The target was a YqgF/RNase H-like domain-containing protein from Selenomonadaceae, possibly a single domain of it.

Target sequence: MMCVAAVDPGRDKCGLAIVKEDDATLFRRVIRTAELEAELSAAQKTYAFSALVLGNGTTSKQAESRIRKALCMPVHVVDEYRTTELAKRAYWRIHPRTGWRRFLPATMLVPPEPVDDLVAVILARRYLAAKKESQEMRSTEE

Starting nanobody, numbered sequentially along its chain: QVQLQESGGGLVQAGGSLRLSCAASGSISSIILWGWYRQAPGKQREFVAISFFGLIRYAGSVKGRFTISRDNAKNTVYLQMNSLEPEDTAVYYCNVEVDDDDYWGQGTQVTVSA

Modelled complex:
Amino acid sequence: MMCVAAVDPGRDKCGLAIVKEDDATLFRRVIRTAELEAELSAAQKTYAFSALVLGNGTTSKQAESRIRKALCMPVHVVDEYRTTELAKRAYWRIHPRTGWRRFLPATMLVPPEPVDDLVAVILARRYLAAKKESQEMRSTEE
Amino acid sequence: QVQLQESGGGLVQAGGSLRLSCAASGSISSIILWGWYRQAPGKQREFVAISFFGLIRYAGSVKGRFTISRDNAKNTVYLQMNSLEPEDTAVYYCNVEVDDDDYWGQGTQVTVSA
């Protein structure tokens, strides 16, 4: 059983998720960017992930450098296309609007908490889906 | 693009259990949300359960009795229905969201007798 860590990099906050290949999300948290290495080290002790997925956003290069210095494992950069939009949509599906918010379209509302951890889950799933497709292609070629 | 095939419906006595399955095929790597809905005769379709990779919400009427789960290796989502009541009688539909589009299964009938 394999699991991966995923990081949605940001200036002040990062999303962190640990997911299994079989679609289980083991852990997710919005963390402070200053604590990135410490949070990854703590998560490694608990979940023993074997690879790290990193979003390709604005602060990605800085996060990548920090992660490669802190961890001895493959780091895979994945496209963040529409990830924030999808994370916000998922948020409102899971946490339905109540009170006065019911009278506004969901597109006009900002989630009351950061969704960076949900973005990290999406990044992990994109990596795992692409990895599965690549492995199936190599098997066909043989 | 996505095809959904539901199974597992049937007739059961009140207090009984059923497990619904929904197998997905096609362009499944883009699926973000998996859901179950139901429609009783003469009523509008209603929400039952939804999952974003294990982050789950249930309708109040089924919370504690129904469980949504997923088997990624089989590309299948399940709805375990326990402590069934006659009010749970409906056609149950699997739903997935891919980007801006919804895909629906054909439905499977669940009938709970008193």

All structures here were predicted, and each binding outcome came from scoring them rather than from measurement.

The first candidate, I32→Y + I50→V + F53→P, was a predicted loss against the starting design, which remained the template. In CDR1, Y32 left the target's L86 for I122 and R125. In CDR2, V50 kept target R93 and added I94, while P53 gave up packing on target D23 and a backbone hydrogen bond to T25. Proline cannot donate such a bond, but no mutation was tested alone.

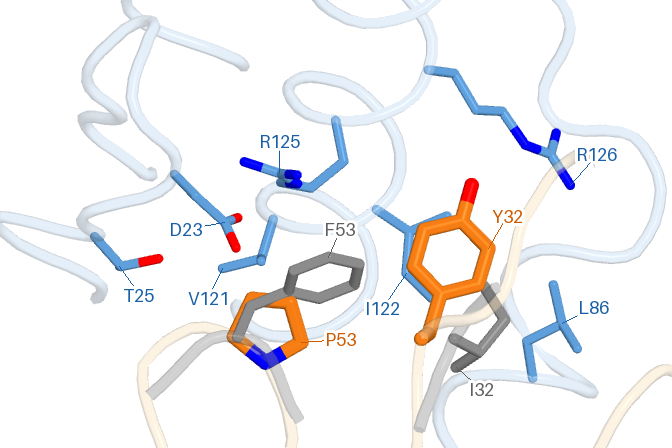
F53→P and I32→Y near target D23, T25, L86, I122 and R125, with old side chains gray, new ones orange and target residues blue. Here and below, any dashes link polar atoms that lie close in one sampled model; the text counts only contacts that most of the models share.

F53→Y + R57→I, both in CDR2, was predicted to diminish binding sharply and yielded no reliable pose. In the template, F53 lay against target D23, V121 and R125, while R57 hydrogen-bonded to the backbone of target R93. Isoleucine's side chain cannot make that bond, which may have mattered.

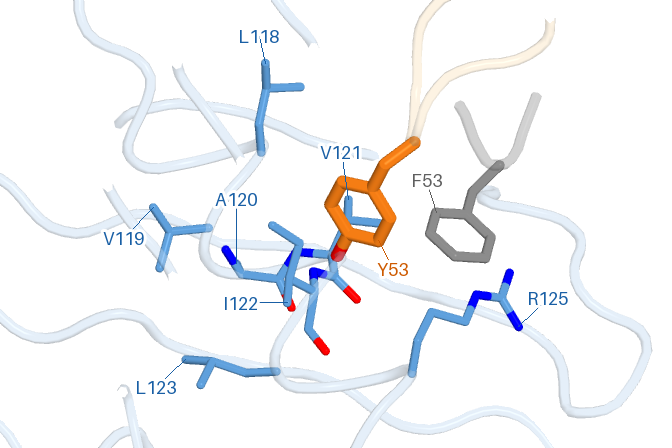
F53→Y, laid onto the template's pose, near target L118, V121, I122 and R125.

I31→Y + D100→F was a predicted gain and became the template. In CDR1, I31 had made no stable contact, whereas Y31 packed on target L86, A90 and I122 and hydrogen-bonded to the L86 backbone. In CDR3, D100 had formed salt bridges with target R82 and R89 but sat near the like-charged E85. F100 packed on those residues and L86. Aromatic cover of this helix face, with relief of the repulsion, plausibly outweighed the lost salt bridges.

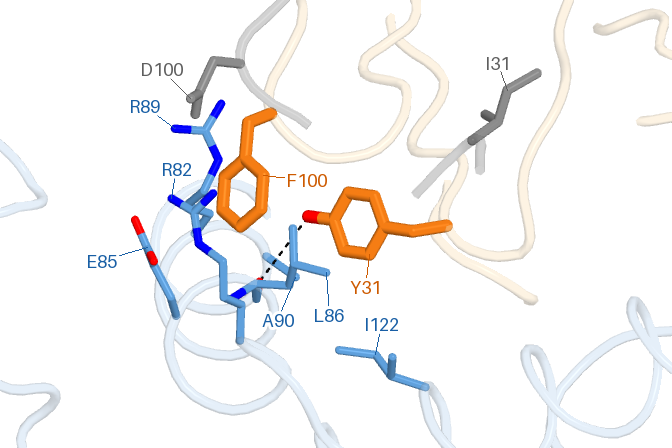
D100→F and I31→Y with target R82, E85, L86, R89, A90 and I122.

S29→Y + L33→V + F52→W was a better predicted binder and was carried forward. In CDR2, F52 had by now touched only target A90 and I94, and the larger W52 also reached L118, V121 and I122. In CDR1, V33 kept target R93 but released A90, whose backbone gained a hydrogen bond from the binder's Y31. Position 29 made no lasting contact either way. Fuller coverage of the hydrophobic patch seemed the likeliest explanation.

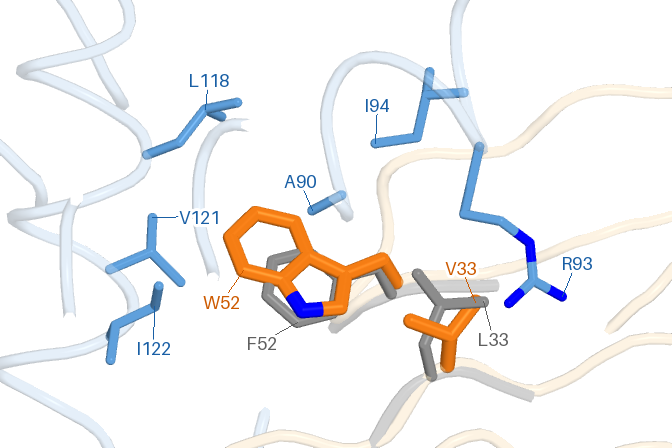
F52→W and L33→V with target A90, R93, I94, L118, V121 and I122.

V33→G + W52→T was expected to hurt and was dropped. G33 only grazed target R93. T52 hydrogen-bonded to R93 but no longer reached L118, V121 or I122. The pose moved, and the binder's Y31 lost its hold on target L86. The new polar contact apparently could not replace the missing hydrophobic bulk.

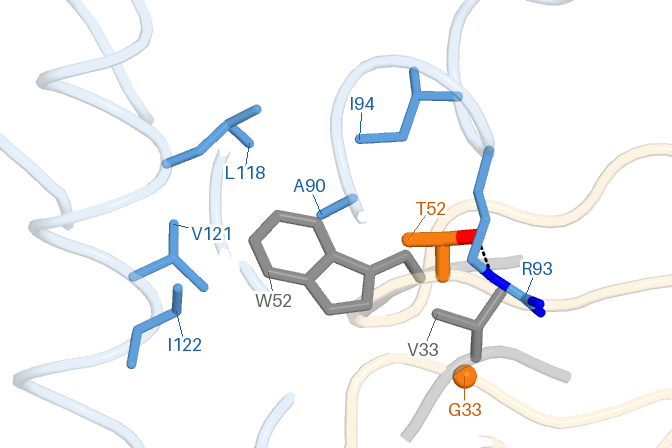
W52→T and V33→G with target A90, R93, I94, L118 and I122.

A large predicted loss followed F53→L + L55→N + R57→H, and the binder could not be placed with confidence. These CDR2 mutations removed the ring beside target V121, made polar a leucine that had packed on T25, R28 and I94, and shortened the arginine that bonded to the R93 and I94 backbone. Their effects could not be separated.

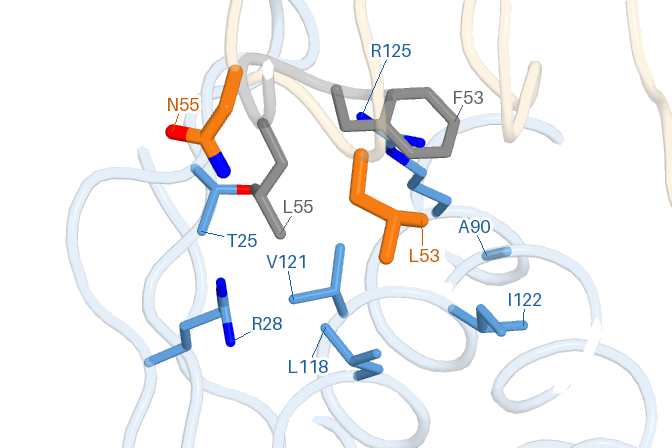
F53→L and L55→N near target T25, R28, V121 and R125.

F53→I + D99→E left predicted binding about the same, so the template stayed. I53 kept only target V121, losing D23, R125 and the backbone bond to T25. In CDR3, D99 had merely brushed the target, while the longer E99 packed on L86 and formed a salt bridge with R126. Either the changes offset each other or neither mattered much.

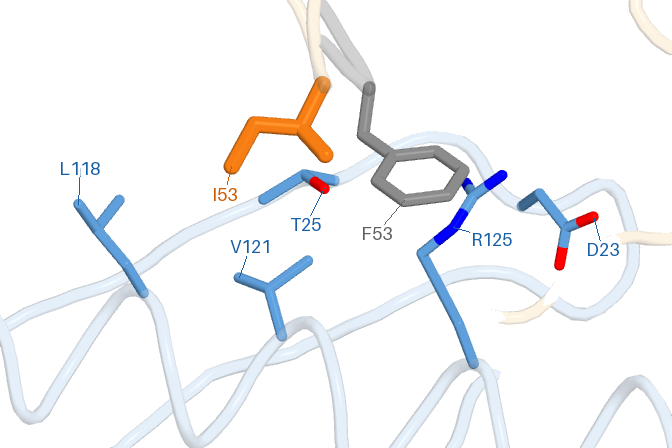
F53→I with target D23, T25, V121 and R125.

L55→Y + D102→Y was far inferior by the score and gave no dependable pose. L55 had fitted against target T25, R28 and I94, where a tyrosine may have been too bulky. D102 in CDR3 had only grazed target R93, though removing a negative charge near that arginine could also have contributed.

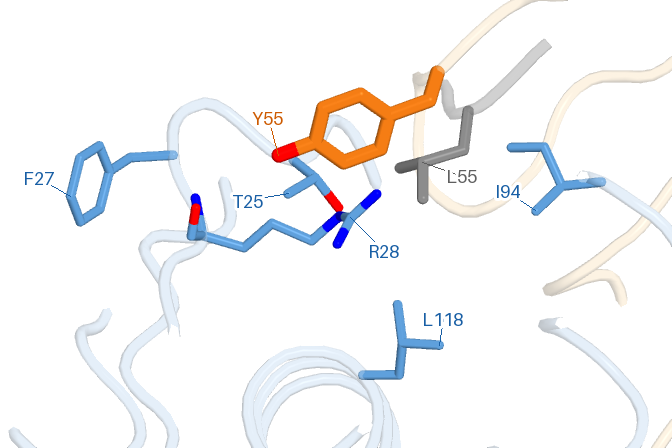
L55→Y near target T25, R28, I94 and L118.

I32→A + W52→F + D99→E was a much poorer predicted binder. F52 kept most of the hydrophobic patch but lost target I122, and the binder's Y31 lost its bond to the target's A90 backbone. E99 again reached target R126, and position 32 had no stable contact before or after. The smaller ring was a plausible cause, but these modest changes did not fully explain so large a drop.

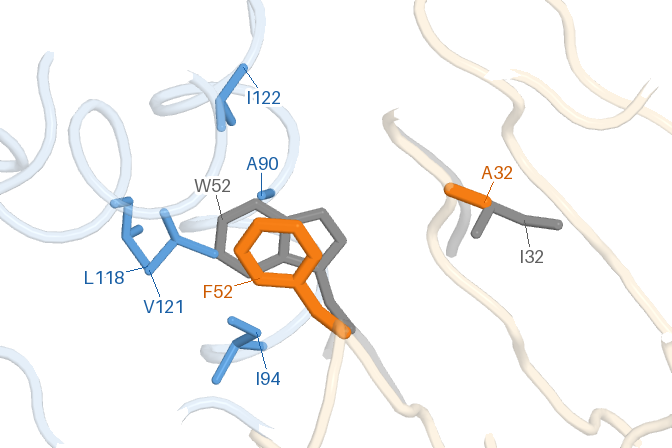
W52→F and I32→A with target A90, I94, L118, V121 and I122.

W52→V + F53→L was expected to hurt badly. V52 packed on target A90, R93 and I94, and L53 moved onto L118, V121 and I122, which the tryptophan had covered. The pose shifted, and the binder's Y31 again came off target L86. Covering the patch from the neighboring position did not appear to substitute for W52.

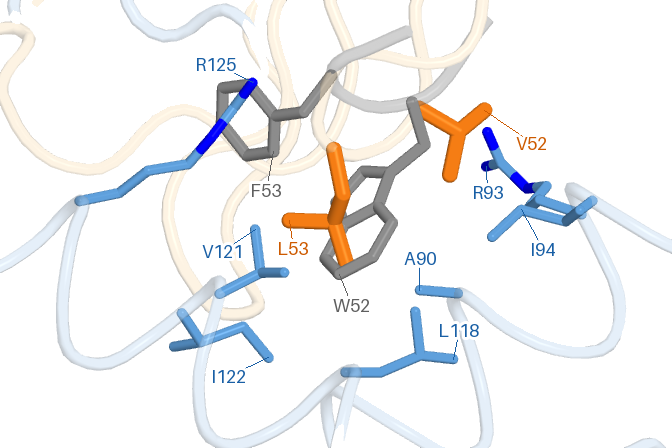
F53→L and W52→V with target A90, I94, L118, V121 and I122.

With V33→E + R57→M, predicted binding fell steeply and no credible pose emerged. V33 had packed on target R93, so glutamate might have offered a salt bridge, but burying a charge is costly. Methionine approached arginine's length but lacked the side-chain donors that had bonded to the backbone of target R93 and I94.

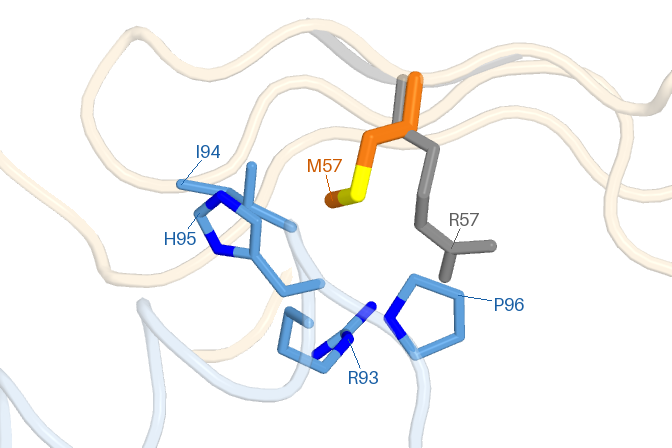
R57→M, laid onto the template's pose, near target R93, I94, H95 and P96.

F53→L + D99→E + F100→G was a large predicted loss. L53 kept target V121 and R125 but lost D23 and T25, while E99 bridged to R126 and made a backbone bond to R82. G100 made a backbone bond to target R89 but surrendered the ring's packing from R82 to R89. That missing packing was a likely cause, although L53 had also appeared in earlier heavy losses.

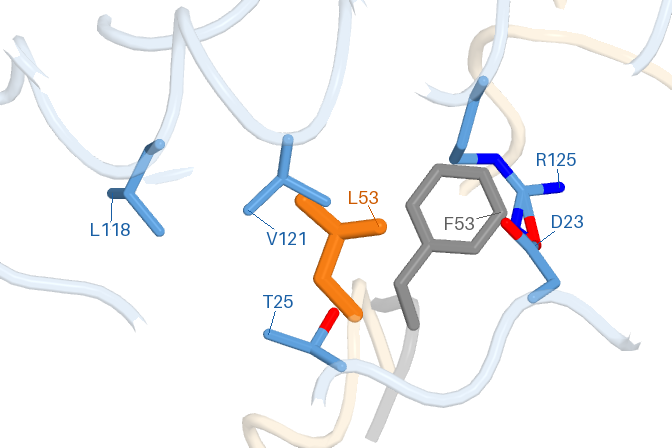
F53→L with target D23, T25, V121 and R125.

Y31→L + L55→T + F100→K was predicted to diminish binding greatly, and its placement was uncertain. L31 lacked the hydroxyl that had bonded to the backbone of target L86 and A90, and T55 offered less nonpolar surface to I94. K100 put a positive charge where the ring had met target R82 and R89, possibly repelling them.

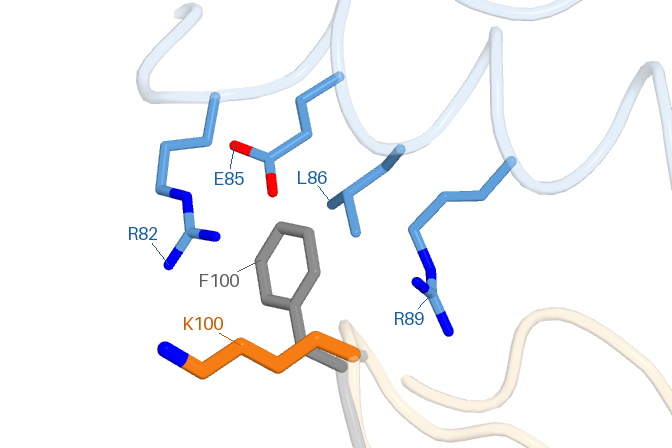
F100→K near target R82, E85, L86 and R89.

I50→V + L55→G + F100→L scored as far inferior, again without a trustworthy pose. Each mutation trimmed a packing side chain: I50 had rested on target R93, L55 on T25, R28 and I94, and F100 on the helix around L86. The combined loss of surface may have been too much.

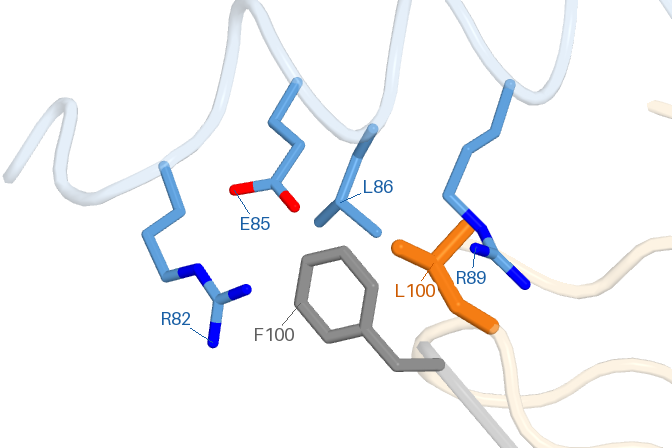
F100→L, laid onto the template's pose, near target R82, E85, L86 and R89.

F53→I + G54→D was predicted to boost binding and became the template. As before, I53 kept only target V121. G54 in CDR2 had made no stable contact, whereas D54 packed on target R28 and formed a salt bridge with it, as the binder's L55 withdrew from R28 and T25. Since F53→I had earlier been part of a neutral candidate, the new charge pair was the likelier source of the gain, though it was not isolated.

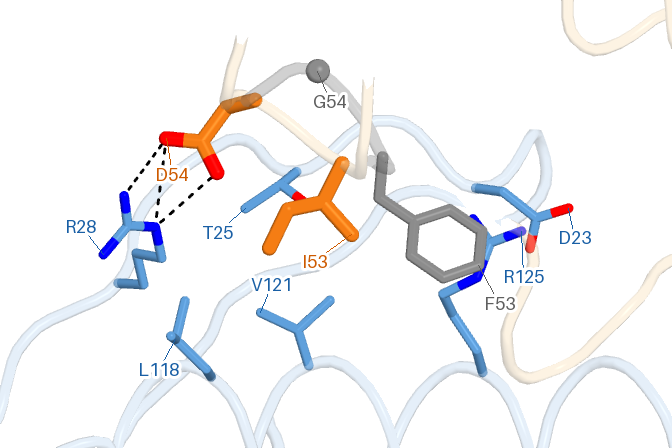
F53→I and G54→D with target D23, T25, R28, V121 and R125.

I28→W + R57→I was a far poorer predicted binder. In CDR1, I28 had packed on target A129 and K132, but W28 left them and only skimmed D23. I57 still packed on target I94 and P96 but lost the hydrogen bonds to the R93 and I94 backbone. This suggested that packing alone could not replace the arginine, although W28 may have shared the cost.

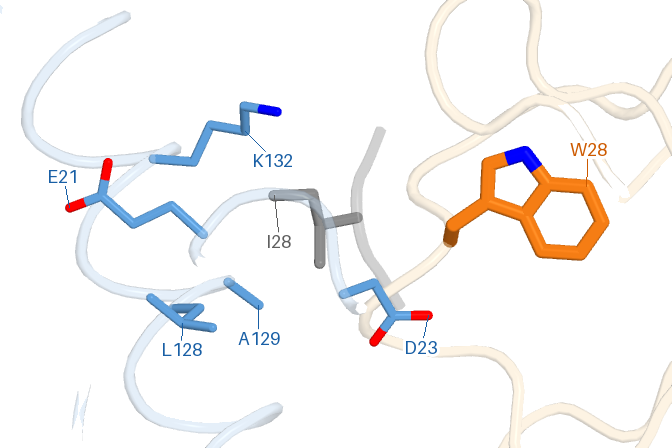
I28→W with target D23, A129 and K132.

Y29→V + L55→I was expected to hurt and was not kept. In this template Y29 made a backbone hydrogen bond to target R125, which V29 lost while just brushing A129. I55 kept target I94 and added R28. The lost bond may have mattered, as may a new like-charge approach between the binder's framework R70 and target R125.

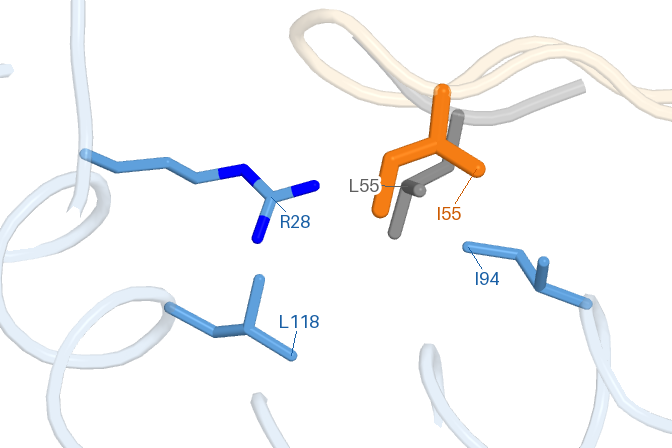
L55→I with target R28, I94 and L118.

I28→V + D99→E made little difference to predicted binding, and the template was retained. V28 preserved the packing on target A129 and K132, and E99 again packed on L86 and bridged to R126. The binder's S30 and Y31 lost hydrogen bonds to target R125 and A90, respectively, perhaps cancelling any benefit.

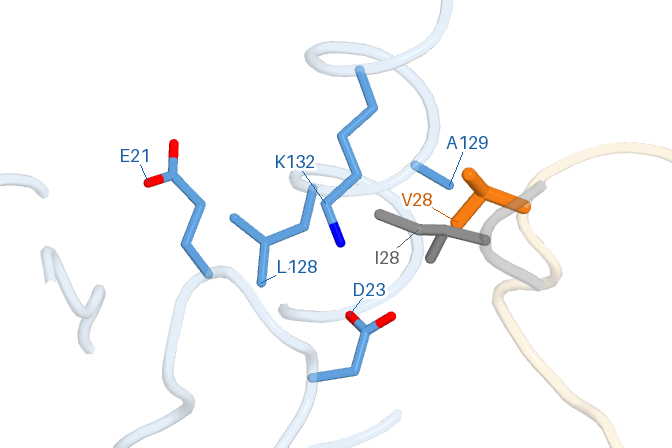
I28→V with target D23, L128, A129 and K132.

The best design overall carried S29→Y + I31→Y + L33→V + F52→W + F53→I + G54→D + D100→F. It was a far better predicted binder than the start, with a confidently modelled interface.

Final sequence: QVQLQESGGGLVQAGGSLRLSCAASGSIYSYIVWGWYRQAPGKQREFVAISWIDLIRYAGSVKGRFTISRDNAKNTVYLQMNSLEPEDTAVYYCNVEVDFDDYWGQGTQVTVSA

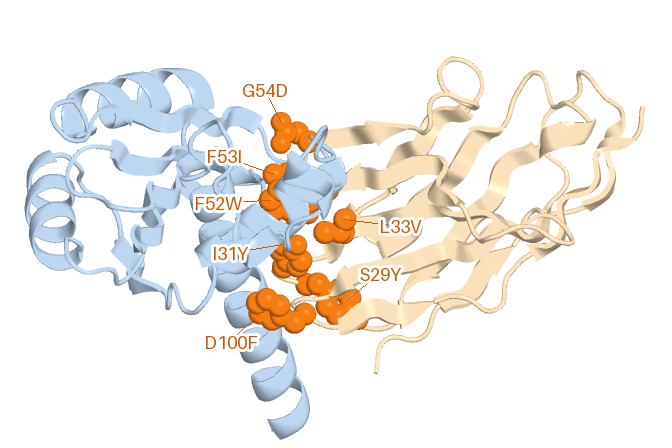
The final complex, with the target pale blue, the binder pale orange and the side chains that differ from the start as orange spheres.

The predictions favored aromatic side chains on the target's helices: binder Y31 packing on L86, A90 and I122 while bonding to the backbone, W52 against A87, A90, L118 and I122, and F100 across R82, E85, L86 and R89. They also favored precise polar partners, with binder D54 paired to target R28 and R57 bonded to the backbone of R93 and I94. Around these, the preferred design kept medium-sized aliphatic residues at binder positions 28, 33, 50, 53 and 55, and E97 bridging target R89 and R93.

Predicted losses accompanied shrinking W52, replacing Y31, F100, L55 or R57, and putting leucine, proline or tyrosine at binder position 53. An added salt bridge from E99 to target R126 never came with a predicted gain. Because mutations were always combined, these preferences were inferences from recurring patterns.